# Reading the interface of a minibinder for a phage tail assembly protein

The target is a phage tail assembly protein from Gammaproteobacteria, possibly a single domain of it. Its binding site is mostly helical, with nonpolar residues lying among charged arginines and aspartates. The binder is a 90-residue miniprotein that meets this site with two helices.

Target sequence: MSQSDCYTLKHPYTTAAGQKLHTLTLYRLKVKDIRAARSVSKDPAEWDEPLIAAMTGLVPEDLSDMDLQDYRALQERFQQAYGMDGQAGDAV

Starting binder: KQEEEEEESDEDDLEELKEIIEEMDKTIEEMKKEIAAAEKALEEAGGGDSDAEELKWLLEALKAKLNMLENIQEILEAEYEKAAKKIKKS

A model of the two together, with the target as the first chain:
């Protein structure tokens, strides 16, 4: 599998399971990933963690020790991938 | 005959997407209210001390969550329209 999309943590850390994290491969999310987040919690306000975990190939528990600046950067990468491209609504 | 089962399953998927979108609408509106309340609390804290700085970071975290939910909802709405068109093509 080619490694075409990655994020390098500014604050590398080791998960509770003992995995050292430095560079994360970013995976494309599918509708099934949204359904999986919903199965974990019926409150959409809680879906950010399972979706960020799915995007990075981690489990939500792995995110507990991540630096908040890195988490925010991953949320920005999510918005870049799945937000409005080219402001389609503004294109007239 | 097998086609009838597929059509029924497609309509179940469509209804599930609609339910998810409606749940998100409610949560998005609630999060907007939380953000407004947090902005008011930040204003009352007077700004510039360490407690105000922490509240500012929490406020930005809430806004980032809201943006993700709005993006997810747009994805699901597009998927709903796609699934609805597929059912009508028969």
């Amino acid at each position: 599998m080619s490694q075409s999309d990655c994020y390098t943590l500014k604050h590398p850390y080791t998960t509770a399971a003992g995995q050292k994290l430095h560079t994360l491969t970013l995976y494309r999310l599918k509708v099934k990933d949204i359904r999986a987040a919903r199965s974990v919690s019926k409150d959409p306000a809680e879906w950010d963690e399972p979706l960020i975990a799915a995007m990075t190939g981690l489990v939500p528990e792995d995110l507990s020790d991540m630096d908040l600046q890195d988490y925010r950067a991953l949320q920005e990468r999510f918005q870049q991938a799945y937000g409005m491209d080219g402001q389609a609504g503004d294109a007239v | 005959k097998q086609e009838e089962e597929e059509e029924e399953s497609d309509e179940d998927d469509l209804e599930e997407l609609k339910e998810i979108i409606e749940e998100m609408d409610k949560t998005i509106e609630e999060m907007k209210k939380e953000i407004a309340a947090a902005e008011k609390a930040l204003e009352e804290a007077g700004g510039g001390d360490s407690d105000a700085e922490e509240l500012k970071w929490l406020l930005e975290a809430l806004k980032a969550k809201l943006n993700m939910l709005e993006n997810i909802q747009e994805i699901l709405e597009a998927e709903y329209e796609k699934a609805a068109k597929k059912i009508k093509k028969s």

All structures here are computed, as is every verdict on whether a change strengthens, weakens or preserves binding; nothing is measured. Each candidate makes a few replacements in the incumbent, the best design so far, and is compared with it. Replacements always refer to the binder.

## Both helices and the rim of the site

Following I20Q, L69F and E79W, the complex is predicted to be far less stable. The binder shifts on the target. Its Q20 brings a polar amide against target R38, P44 and W47, F69 meets target A45 instead of P44, and W79 reaches beyond target V31 to R35. Despite new contacts elsewhere, the salt bridges from binder E16 to target R35 and binder E23 to target R38 break. The bulky rings may force the shift, and the starting design remains the incumbent.

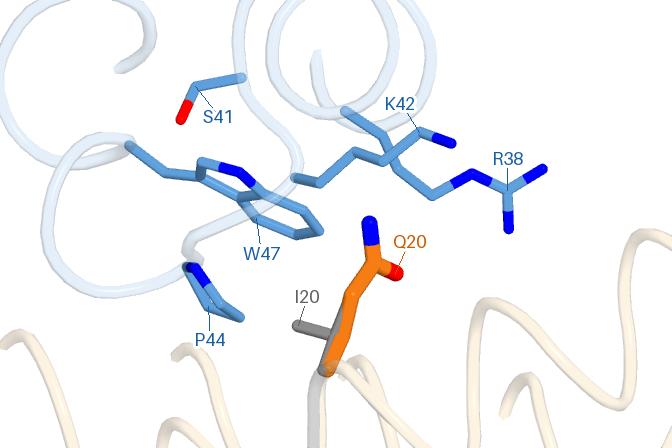
I20Q near target R38, P44 and W47, with the old binder laid onto the new pose, the old side chain gray, the new one orange and target residues blue. Dashes in these pictures mark polar contacts in a single prediction; the discussion ignores those that don't recur across predictions.

Under M24I, E43A and N71I, predicted binding is better, and this candidate becomes the incumbent. On helix 2, N71 touched target Y82 and G83, whereas I71 also reaches F78 and Q79. A nonpolar side chain plausibly suits this aromatic patch better than an amide, which is costly to strip of water. On helix 1, I24 keeps contact with target W47, while binder position 43 stays off the interface. The gain belongs to the replacements as a group.

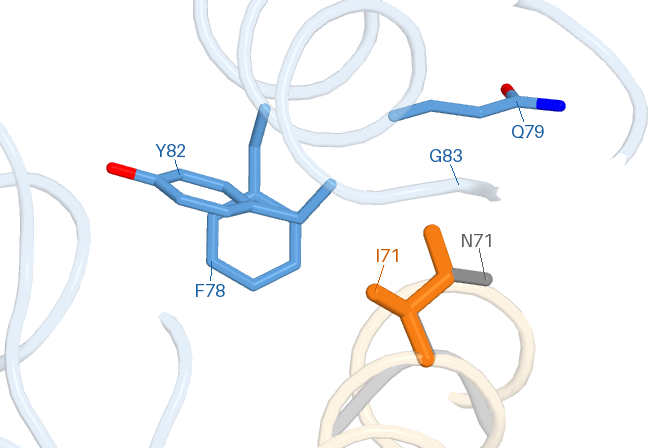
N71I beside target F78, Q79, Y82 and G83.

Bottom line on M31L and W57I: improved predicted binding. Binder M31 touched target A45, but L31 makes no lasting contact. Binder W57 had no regular partner, and I57 only grazes target L68. These contacts do not explain the improvement. Both replacements are carried forward in the new incumbent.

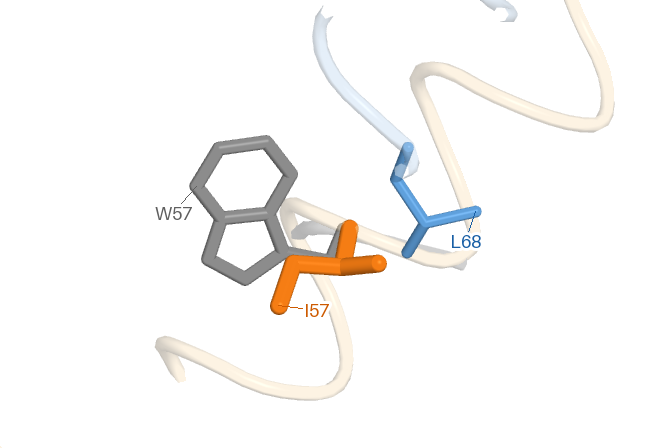
W57I near target L68.

Predicted affinity following N67R and E79D, with the incumbent as reference, decreases. The partners are unchanged: binder position 67 lies against target Q79, and binder position 79 against target V31. Aspartate is shorter than glutamate and less favorable in a helix, which may matter, but the contacts offer no clear cause. Neither replacement is kept.

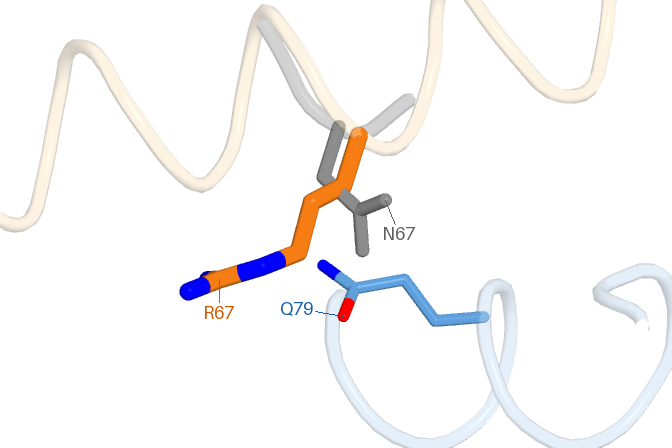
N67R beside target Q79.

## The nonpolar center and its charged neighbors

Following I72E and L76N, the modelled complex is far less stable, and the incumbent stands. Binder I72 lay against target I34 and L51, with binder L76 also covering I34. Now E72 touches only L51, and N76 forms a hydrogen bond with target R38. Both have left I34, and a carboxylate sits beside a leucine. That cost probably outweighs the hydrogen bond and an added salt bridge from binder E60 to target R72.

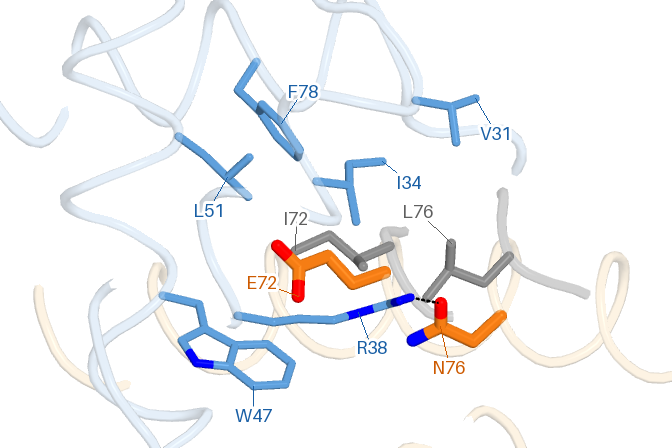
I72E and L76N among target V31, I34, R38, W47, L51 and F78.

Under E23K, I57A and M68L, binding is predicted to be much worse. Reversing the charge at binder position 23 removes its salt bridge with target R38, although binder E16 picks up that arginine. The long, flexible binder M68 reached target D48, I52, Q75 and F78, but the shorter, branched leucine retains only D48 and F78. Binder A57 gives up a marginal contact. Poorer charge pairing and looser packing may both contribute, and the candidate is dropped.

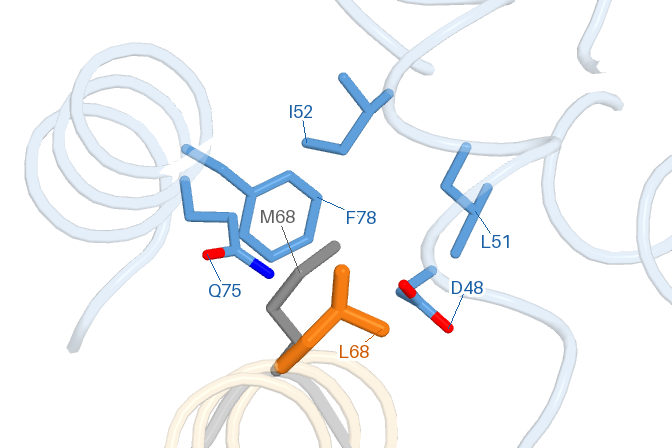
M68L with target D48, L51, I52, Q75 and F78.

Bottom line on I20V and L69A: much poorer predicted binding. Binder V20 still meets target R38 and W47, with less nonpolar surface to offer. Binder A69 is too short to reach target P44, where leucine rested against the proline ring. Salt bridges gained elsewhere apparently cannot make up for the thinner packing, so the incumbent stays.

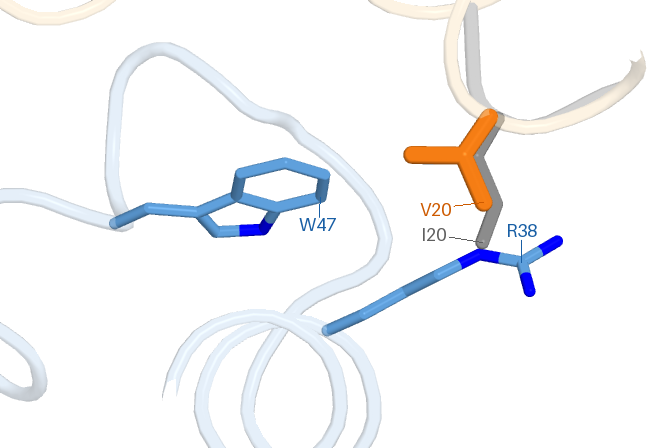
I20V beside target R38 and W47.

Following K65H and I75F, predicted affinity falls far below the incumbent's. Binder K65 formed both a hydrogen bond to the backbone of target A45 and a salt bridge with target D48. Histidine, shorter and usually uncharged, merely rests against D48. Binder F75 turns the light contacts of isoleucine into firmer ones with target K30, V31 and I34, but binder M68 loses target Q75 and binder I71 loses target G83. The missing lysine and the crowding ring are both plausible causes, and neither replacement is retained.

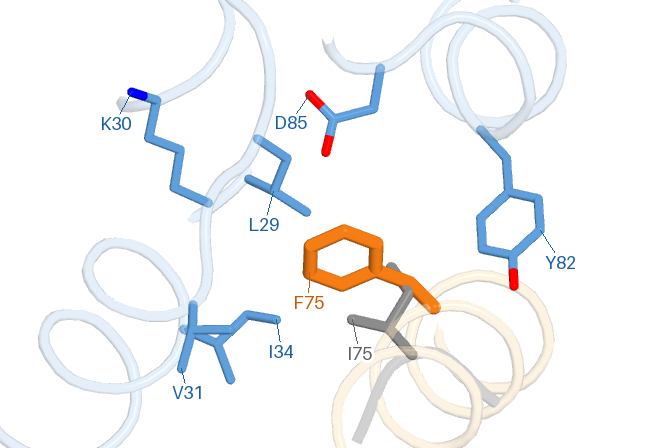
I75F near target L29, K30, V31, I34, Y82 and D85.

Following I57V, L69R and I75V, the complex is expected to be far less stable. The prediction finds no reliable placement for the binder, so new contacts cannot be read. The valines shorten side chains that only brushed the target, while R69 puts a long, charged group where leucine met target P44. That mismatch is the likeliest explanation, though it is not tested alone. The incumbent is unchanged.

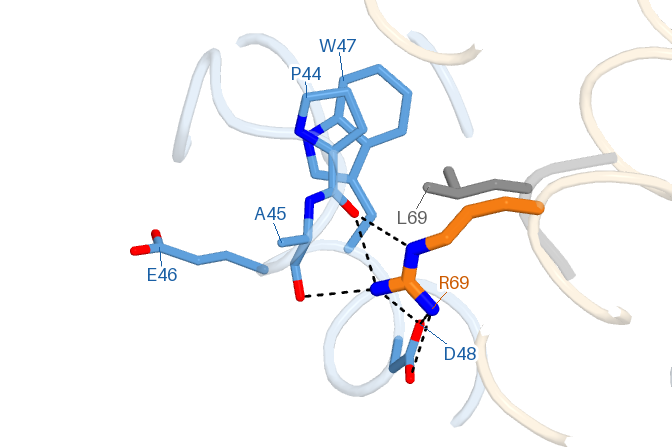
L69R near target P44, A45, E46, W47 and D48.

Under I20F, A64Y and L76A, predicted binding is much worse, and the candidate is set aside. Again the binder's position is too uncertain to interpret. In the incumbent, I20 fits against target R38 and W47, A64 skims target Q75 and Q79, and L76 covers target I34. The rings may overfill their spaces while the alanine leaves a gap.

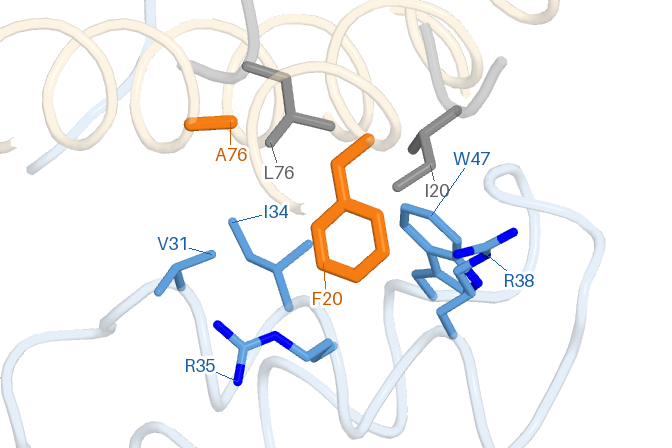
I20F and L76A with target V31, I34, R35, R38 and W47.

## The helix 2 face and its partners on helix 1

Bottom line on A64G and K86R: predicted binding is essentially unaffected. Binder G64 keeps a faint contact with target Q75 and loses the one with Q79, suggesting that the alanine's methyl group contributes little. Binder position 86 stays clear of the target as either lysine or arginine. With no clear gain, the incumbent remains.

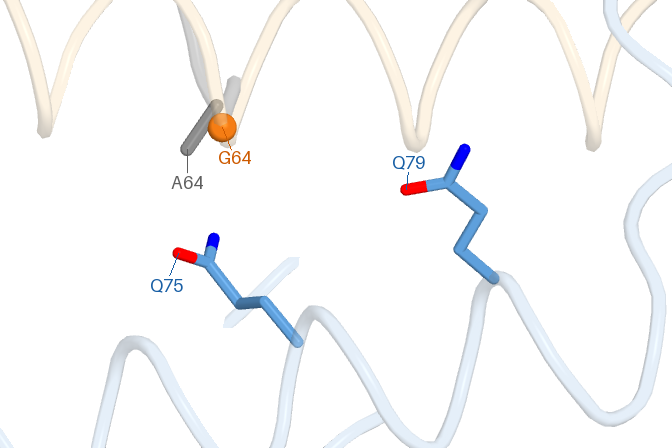
A64G near target Q75 and Q79.

Predicted affinity following T27G, M68Y and L69F drops sharply relative to the incumbent, and no trustworthy arrangement of the complex emerges. Glycine removes the binder side chain that met target P44 and A45, and it can also loosen helix 1. Rigid rings replace the adaptable M68 and the neighboring L69, possibly obstructing the close approach of helix 2. None of these replacements is carried forward.

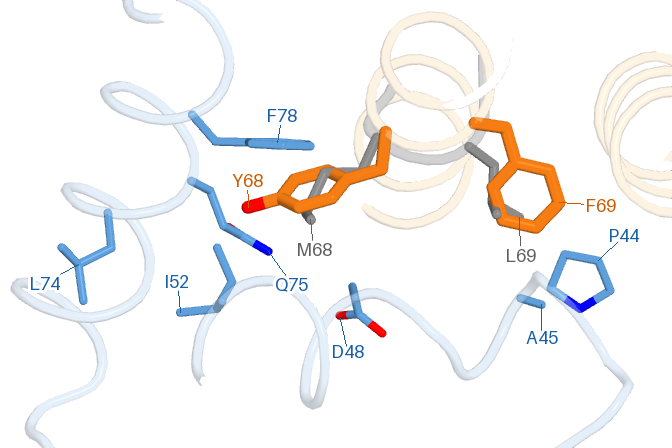
M68Y and L69F with target P44, A45, D48, I52, L74, Q75 and F78.

Following I20L and I71M, the computed complex is far less stable. Binder L20 keeps target R38 but loses W47, and binder M71 keeps target F78, Q79 and Y82 but loses G83. Both positions remain nonpolar, which suggests that shape matters as well as hydrophobicity. Still, these modest changes do not fully explain so large a drop. The incumbent keeps both isoleucines.

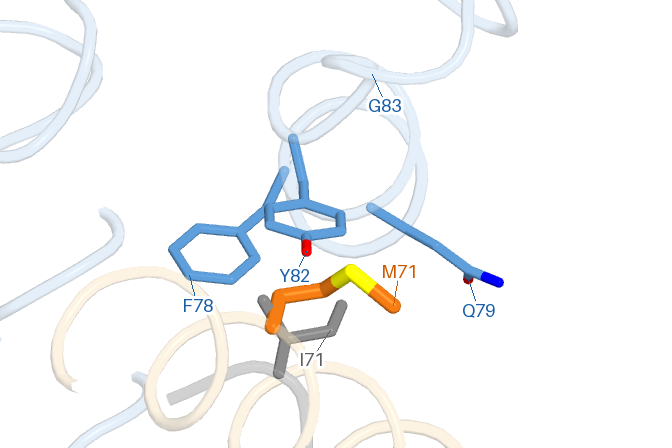
I71M beside target F78, Q79, Y82 and G83.

Under L17T and A64L, binding is predicted to be worse, so the incumbent holds. Binder position 17 only brushes target R35, before and after. Binder L64 makes fuller contact than alanine, meeting target R72 and Q75, but across the interface binder I24 slips away from target P44. Added bulk against polar residues may disturb the fit, or threonine may weaken helix 1.

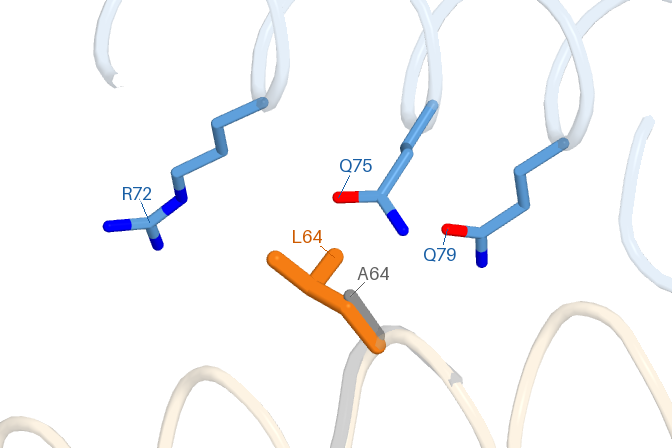
A64L near target R72, Q75 and Q79.

## Helix 1 and the target's charged edges

Bottom line on K1S and E30R: improved predicted binding, and a new incumbent. Binder E30 had no stable partner and carried the same charge as nearby target D43. Arginine reverses that charge and forms a salt bridge with D43, while the adjacent binder L31 now touches target A45. Binder position 1 stays away from the target, making E30R the likelier contributor, although it is not tested separately.

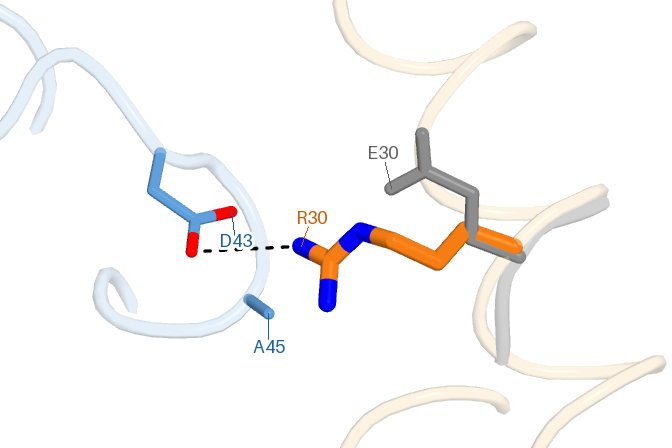
E30R with target D43 and A45.

Predicted affinity following I20M and K85R is roughly maintained. Binder M20 keeps target R38 and trades W47 for R35, binder R85 remains off the interface, and binder E74 gains a contact with target M84. Contact between binder position 20 and target W47 therefore seems dispensable in this setting, which cautions against blaming its loss alone for the earlier result with leucine. The incumbent is retained.

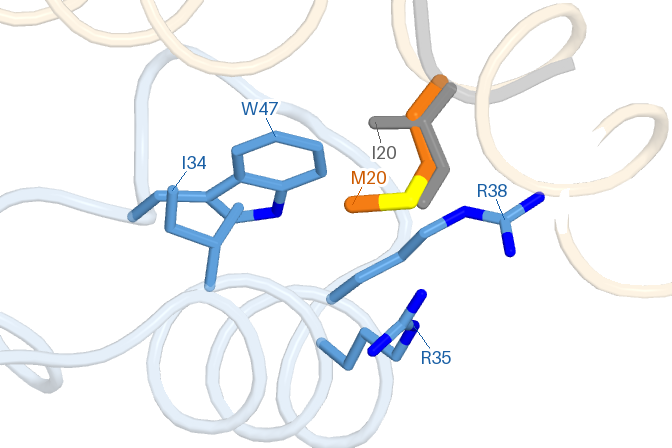
I20M among target I34, R35, R38 and W47.

## What the target wants from a binder

The best design carries K1S, M24I, E30R, M31L, E43A, W57I and N71I. Its predicted binding is far better than that of the starting design, and its interface is modelled with confidence.

Final binder: SQEEEEEESDEDDLEELKEIIEEIDKTIERLKKEIAAAEKALAEAGGGDSDAEELKILLEALKAKLNMLEIIQEILEAEYEKAAKKIKKS

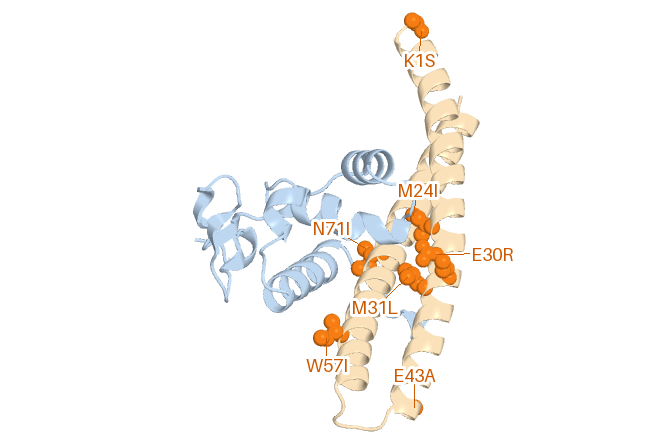
The whole final complex, with the target pale blue, the binder pale orange and side chains that differ from the start as orange spheres.

The predictions favor a center of medium to large aliphatic side chains, though grouped replacements make each position's role an inference. On binder helix 2, M68 reaches into the patch around target L51, I52 and F78, and L69 covers target P44. Binder I71 meets target F78 and Y82, while binder I72 and L76 cover target I34. On helix 1, I20 and I24 lie against target W47, with methionine tolerated at position 20, and T27 meets target P44 and A45.

Around this center, the predictions favor complementary charges: binder E16 and E23 opposite target R35 and R38, binder R30 opposite target D43, and binder K65 bridging target D48 and the A45 backbone. Small residues suffice at binder position 64.

They disfavor candidates that put charged or polar groups at binder positions 69, 72 and 76, trim central side chains to alanine or glycine, or give up the salt bridges at 23 and 65. Aromatic rings at binder positions 20, 64, 68, 69, 75 and 79 appear only in candidates with much weaker predicted binding, so a close aliphatic fit looks preferable to added bulk.